The surface this antibody Fv covers is a helical face of a UrcA family protein from an Alphaproteobacteria bacterium. Charged and polar side chains share that face with patches of aliphatic ones.

Target sequence: MSRQLTLQATLILFLSAGPSAACDPEEMINELRAQCRDAITSAVTLIEPLKPALAAPDRNTVESKIKEATELCNSDKYSDGYTVTAKLARFIGHLEARSGIAPQL

Starting design: VH: QVQLVQSGGGVVQPRRSLRLSCAASGFTLRDYSMHWVRQAPGKGLEWVAVISASGRYIYYADSVKGRFTVSRDNSKNTLYLQMNSLRAEDTSVYYCARLQFFDPSGGSFDLYLDTWGQGTLVTVSS VL: QPVLTQPPSASGSPGQRVTISCSGSSSNIGSAGVNWYQQLPGTAPKLLIYSNDERPSGVPDRFSGSKSGTSASLAISGLQSEDEAVYYCAARDSSKYSVWVFGGGTKLTVL

Here is the predicted structure of the unmutated complex.
């Protein structure tokens, strides 16, 4: 997840160059936003089983990073949004390991 | 003024096909994961399918897998449910619904269906 | 798929308080937020409560939700005739990806 966010932005630009338009910038921006938001949805899904036992400092960190990533994706800062989401996913992995909850793959 | 307006229902014979439409207004459909939920006459709600915002993640309930296809047309801001090989047990009101995970006024992050279409009746009978 | 368990009916007089229960398992209510939907006759479900106890804008504060372990409850205080509807609980089920599970619905009658 984390490494792929930066590469996906580059790969999407190549893949979105369709025959009907010479690289429509608005469609590329919309695609990047949608993928940025998909990444956040995936992170929220990974948090669900952790939430009942999540200590307040860790819960506050998770909520703060979801909010930060969401604002970045919505303000067209997709690379930054991906980076925050990737770091959050790594943090969630540490929480899973400490809590004895099997990682969702 | 977030709205989902549905169309395309009707009465069809078994093993035929039907396509439902769900037009979004007040928001960009592509920014959200979208769900289909159905309700058989006199029964409760049953989850049917989801398509993620990017369209890269699409999942179906076992009862419809291989027969139903979710898609969308971003230029029309419209979600579709293609229903093939219809069976009597598919008779239901079909709802489209928008997945939300963040409420700036709320204190927590969770997944919920915040906006529903008005529903479209599909009747499968011989 | 597991179905959340609700009583099939409930009733109360105007001004009274009514509670509607919802029972699930560790794979759904025990690990995910509980949502409540109001379905008035002939209409689509409307989100009433999300994340166990949060109200969307426009939902009166006489509607409240709670969760304990694998059970959830919707409370309606100051019952009004327009509250007559079917109420559904819902949660995601962690045993199946991207699956919503719903209760069977509780038909509330205002006497």

Numbering runs sequentially along each chain. Binder residues are marked VH or VL, and unmarked residues belong to the target. At the outset, CDR-H1 and CDR-H2 cover the stretch from E27 to D38, CDR-H3 reaches I40, V44, K51 and the region from E63 to K67, and CDR-L3 meets E48.

Each step makes one substitution in the incumbent, the best design so far, and is compared with it. All structures and outcomes here are computed predictions, and none has been tested by experiment.

The first step, VH F101→I in CDR-H3, is superior by the score. The phenylalanine packs against I40, whereas isoleucine touches both I40 and T41, and VH F109 picks up a contact with V44. A compact, branched side chain probably fits this patch more closely than a flat ring. The variant becomes the incumbent.

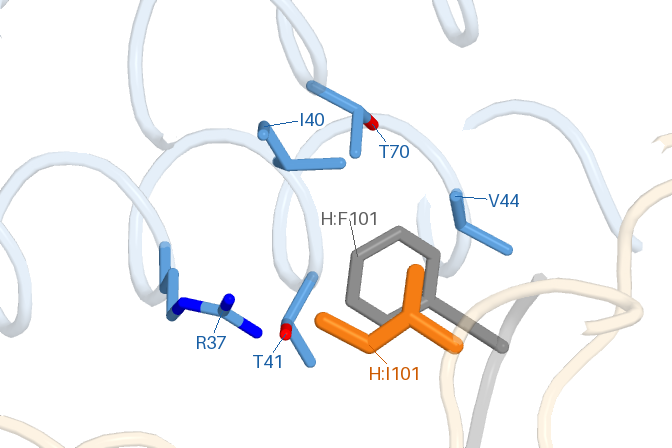
VH F101→I near R37, I40, T41, V44 and T70, with the old side chain in gray, the new one in orange and target residues in blue. Dashes in these pictures mark polar contacts in a single prediction; the text goes by what most predictions agree on, which may be fewer bonds.

VH S54→Y, in CDR-H2, leaves the score about level. Tyrosine retains the packing on A34 and Q35 and the backbone hydrogen bond to D38, and extends to E31, but the serine hydroxyl's bond to D38 is lost. Elsewhere, VH L111 gains T41 and VH F109 loses V44. The gains and losses may cancel, and serine stays.

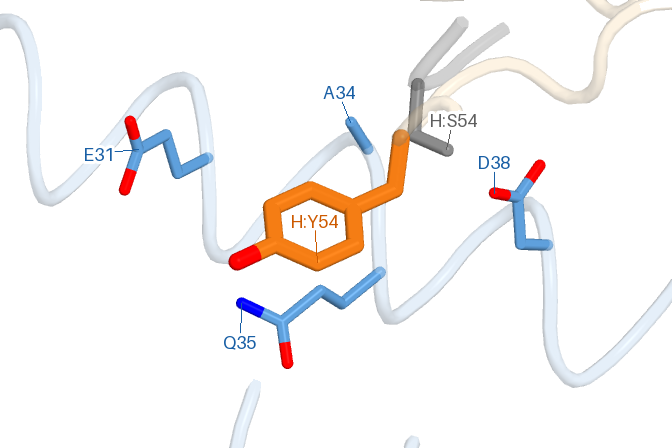
VH S54→Y beside E31, A34, Q35 and D38.

With VL R92→Y, in CDR-L3, the design is inferior by the score. Arginine forms a salt bridge with E48 and a hydrogen bond with T45, while tyrosine only rests against T45. Other contacts shift both ways: the VL G33 backbone bonds to E48, for example, and VH D31 loses a salt bridge with R33. The likeliest cost is removing the positive partner of E48, and the arginine is retained.

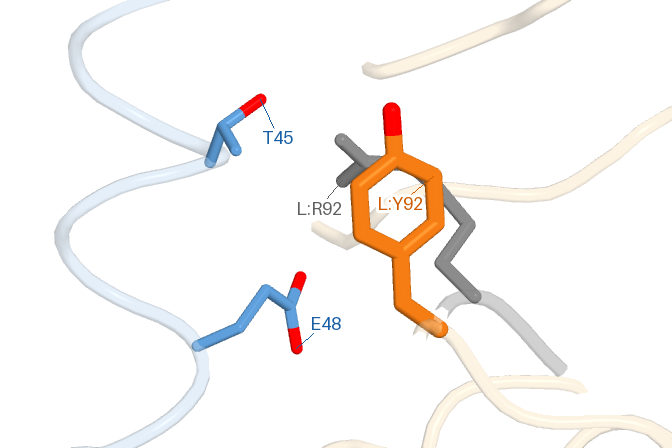
VL R92→Y with T45 and E48.

VH G107→D, in CDR-H3, makes no appreciable difference. Glycine has no steady contact with the target, and aspartate adds a salt bridge to K67. An exposed ion pair often earns little, because both charges are already well solvated by water. That may apply here, and the substitution is not adopted.

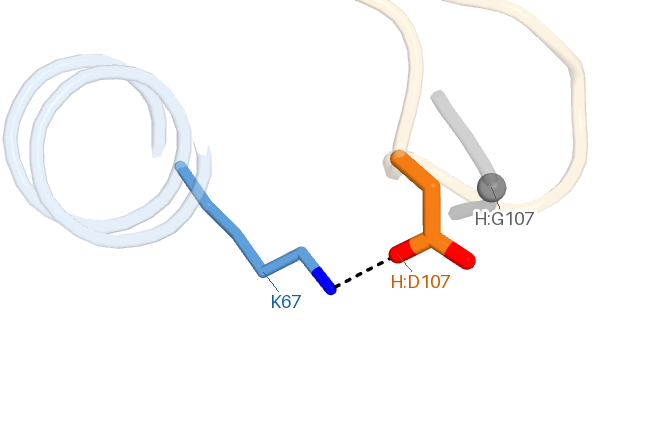
VH G107→D and the target's K67.

Next comes VH R30→L in CDR-H1, which the score rates superior. Arginine makes salt bridges with E27 and E31 and packs on N30. Leucine gives up both bridges and lies against N30, R33 and A34. Even a polar helix offers nonpolar surface, such as an alanine methyl or the stem of an arginine, and covering it seems worth more here than the ion pairs. Leucine is carried forward.

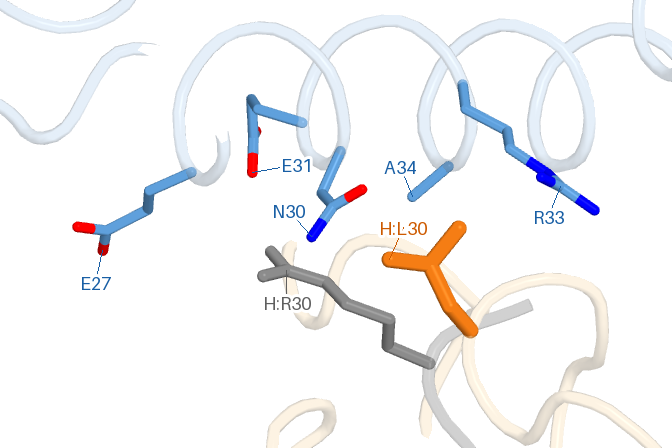
VH R30→L among E27, N30, E31, R33 and A34.

VH S54→H proves inferior by the score. Like tyrosine, histidine reaches E31 and loses the side-chain bond to D38, though it adds a hydrogen bond to Q35. Its neighbors also suffer: VH L30 leaves R33, VH R56 loses its salt bridge with E31, and VH Y57 no longer packs on D38. Since tyrosine was tolerated, this wider disturbance is a more plausible cause than size or the lost hydroxyl alone. Serine remains.

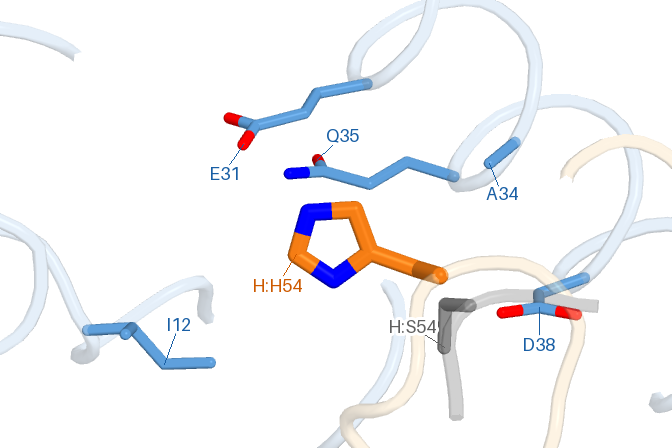
VH S54→H with E31, A34, Q35 and D38.

The score also finds VH L30→M inferior. Of leucine's contacts with N30, R33 and A34, methionine holds only the first. Both side chains are hydrophobic, so the difference probably lies in shape, with the branched leucine covering the helix better than a slender, flexible chain. The incumbent stands.

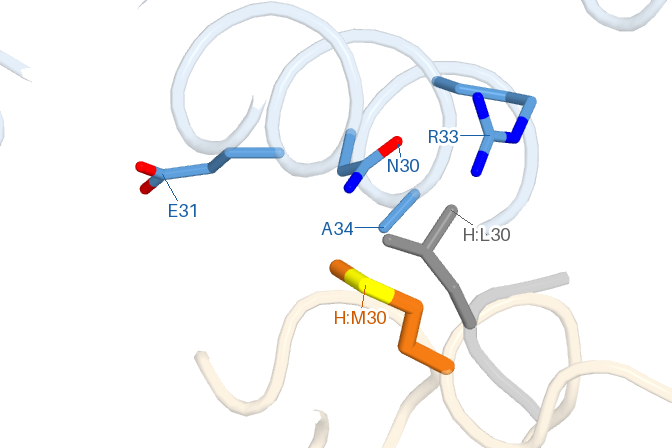
VH L30→M against N30, E31, R33 and A34.

VH F102→L, in CDR-H3, comes out roughly even. The ring packs on K67, whereas leucine just grazes I66 and T70. That contact with K67 apparently contributes little, although phenylalanine is left in place.

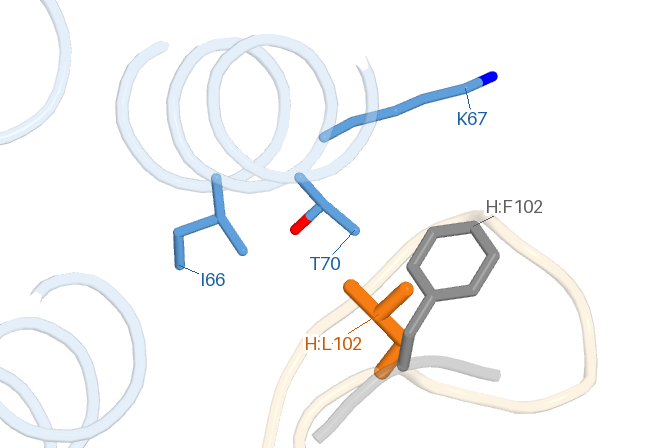
VH F102→L near I66, K67 and T70.

For VH S33→T, in CDR-H1, the score is essentially unchanged. Either residue only brushes T41, so the extra methyl group seems to find nothing useful to cover. The substitution is set aside.

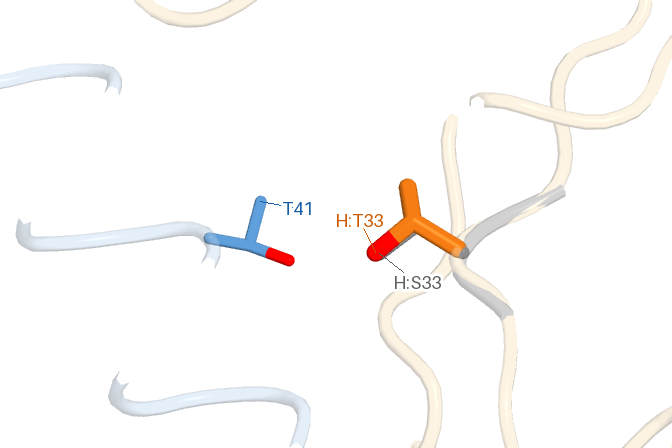
VH S33→T beside T41.

VH I101→K is inferior by a wide margin. Isoleucine packs on I40 and T41, but with lysine the complex cannot be modelled with confidence, so there are no new contacts to interpret. A reasonable inference is that a charge is poorly tolerated on this largely nonpolar patch, especially with the positive R37 nearby. Isoleucine is kept.

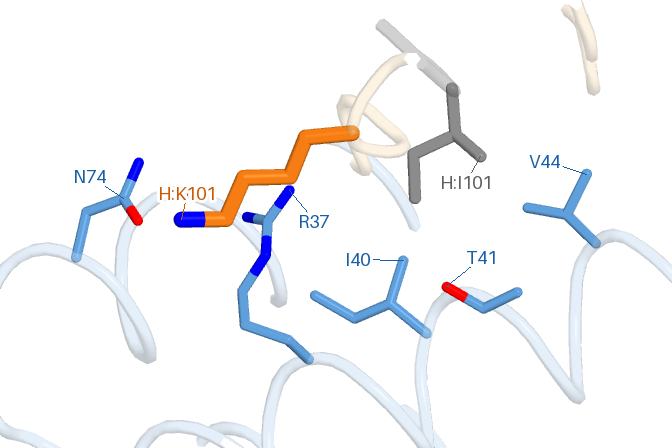
VH I101→K overlaid on the incumbent's pose, with R37, I40, T41, V44 and N74.

VL S31→M, in CDR-L1, scores on a par with the incumbent. Serine packs on P49, and methionine touches E48 as well. The added contact brings no clear benefit, perhaps because it lies at the rim of the interface, and serine stays.

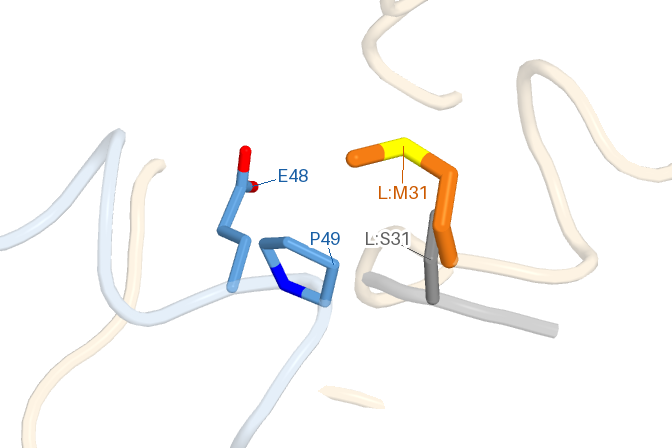
VL S31→M with E48 and P49.

VH D110→Y, in CDR-H3, yields a design that is superior by the score. Aspartate forms a salt bridge with K51, while tyrosine makes only glancing contact with V44 and K51. The loop's other contacts shift too: VH F109 takes over K67 from VH F102 and loses its packing on I47 and K51. These contacts do not readily explain the gain, but the salt bridge is evidently dispensable in the model. This variant is the new incumbent.

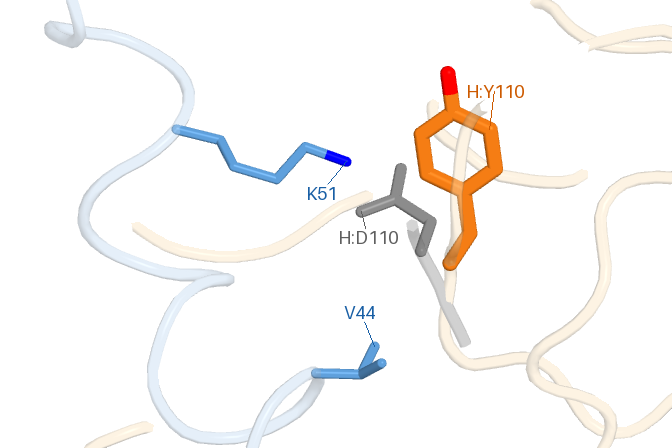
VH D110→Y near V44 and K51.

VL S31→G has little effect on the score. Removing the side chain reduces the packing on P49 to a light touch on E48 and P49. With methionine and glycine both tolerated, this position appears undemanding, and it remains serine.

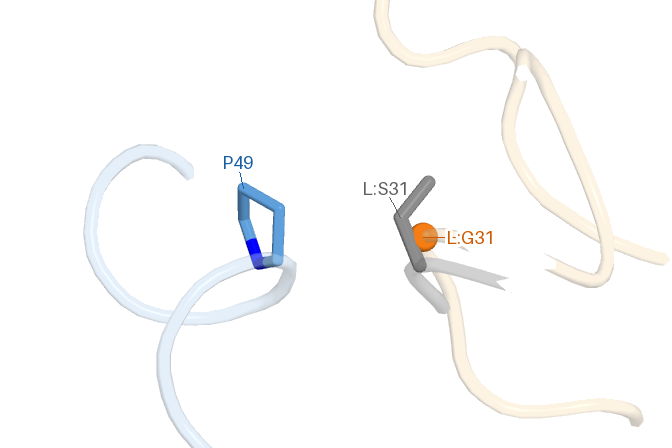
VL S31→G beside P49.

VH G107→D, tried on the current incumbent, is again a near tie. Glycine now skims E63, and aspartate once more pairs with K67. The same result in two backgrounds strengthens the inference that this salt bridge adds little, and glycine is retained.

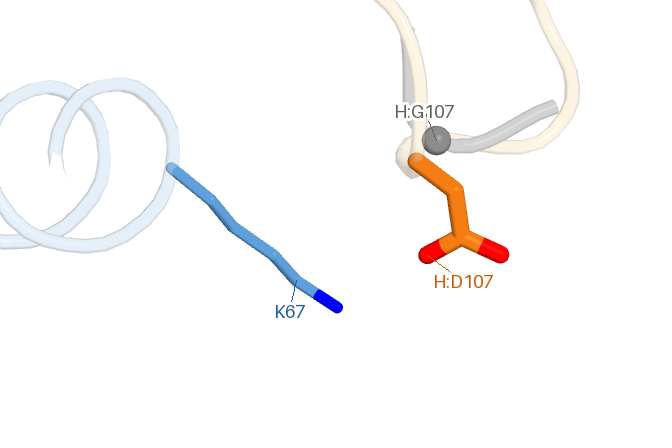
VH G107→D with K67.

VH L111→V, in CDR-H3, is neither superior nor inferior to any clear degree. Leucine packs on V44 and T45, and valine on E48 instead. Meanwhile VH I101 reaches V44, VH S108 hydrogen bonds to K51, and VH F109 exchanges K67 for I47. The neighbors may be compensating for the shorter side chain. Leucine stays.

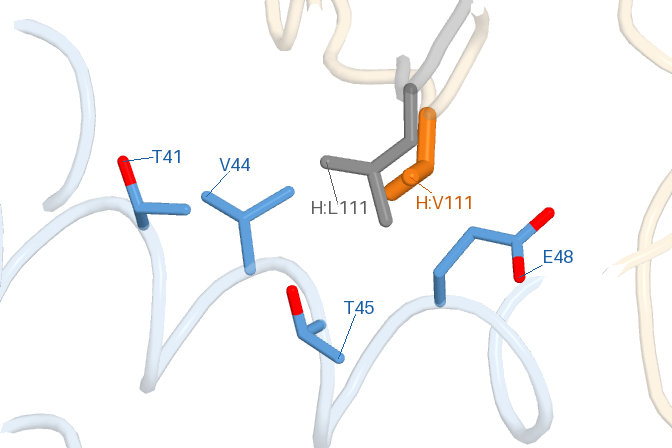
VH L111→V among T41, V44, T45 and E48.

By the score, VH F109→L in CDR-H3 is inferior. Phenylalanine spans V44, I66 and K67. Leucine preserves the backbone hydrogen bond to K51 and the contact with I66, but trades V44 and K67 for V62 and E63. The larger ring probably bridges the two helical stretches in a way leucine cannot, and it is kept.

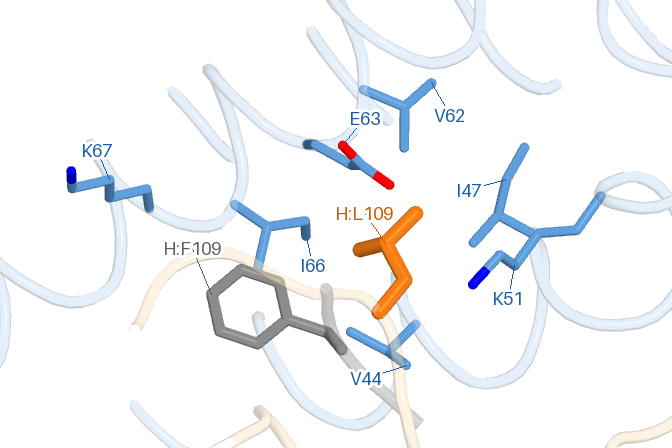
VH F109→L surrounded by V44, I47, K51, V62, E63, I66 and K67.

VH Q100→N, in CDR-H3, leaves the score about where it was. Neither amide makes steady contact with the target, and a new hydrogen bond from VH S108 to K51 brings no evident advantage. The incumbent is unchanged.

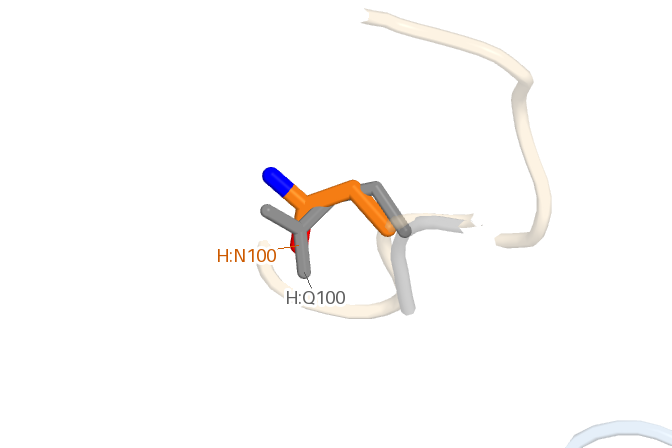
VH Q100→N, with no target residue close enough to be drawn.

The best design overall carries VH R30→L, VH F101→I and VH D110→Y. It is far superior to the starting design by the score, and its interface is predicted with confidence.

Final design: VH: QVQLVQSGGGVVQPRRSLRLSCAASGFTLLDYSMHWVRQAPGKGLEWVAVISASGRYIYYADSVKGRFTVSRDNSKNTLYLQMNSLRAEDTSVYYCARLQIFDPSGGSFYLYLDTWGQGTLVTVSS VL: QPVLTQPPSASGSPGQRVTISCSGSSSNIGSAGVNWYQQLPGTAPKLLIYSNDERPSGVPDRFSGSKSGTSASLAISGLQSEDEAVYYCAARDSSKYSVWVFGGGTKLTVL

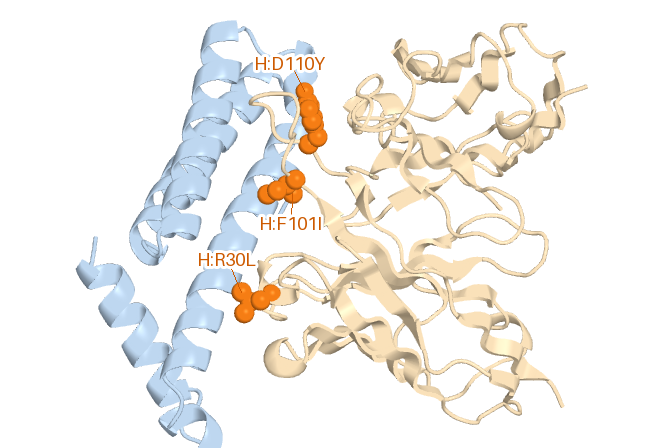
The whole final complex, with the target in pale blue, the binder in pale orange and the side chains that differ from the start as orange spheres.

On this target, the predictions favor well-fitted hydrophobic side chains at three places. VH 101 does best with the branched isoleucine against I40 and T41, VH 30 with leucine across N30, R33 and A34, and VH 109 with an aromatic ring spanning V44, I66 and K67. At VH 110, tyrosine is preferred to aspartate, for reasons that remain unclear.

Among the polar contacts, the predictions support keeping VL R92 paired with E48. The modelled interface also retains the hydrogen bonds from VH S52, VH A53 and VH S54 to D38, and those from VH D31 to R33 and R37, although of these binder positions only VH 54 was varied. VH 33, 100, 102, 107 and 111 and VL 31 tolerate the alternatives tried without clear gain.

The predictions argue most strongly against lysine at VH 101, and also against methionine at VH 30, histidine at VH 54, leucine at VH 109 and tyrosine at VL 92. Salt bridges to E27, E31, K51 or K67 are not worth pursuing for their own sake: the computed outcomes favor close nonpolar packing on the helices, with a positive partner reserved for E48.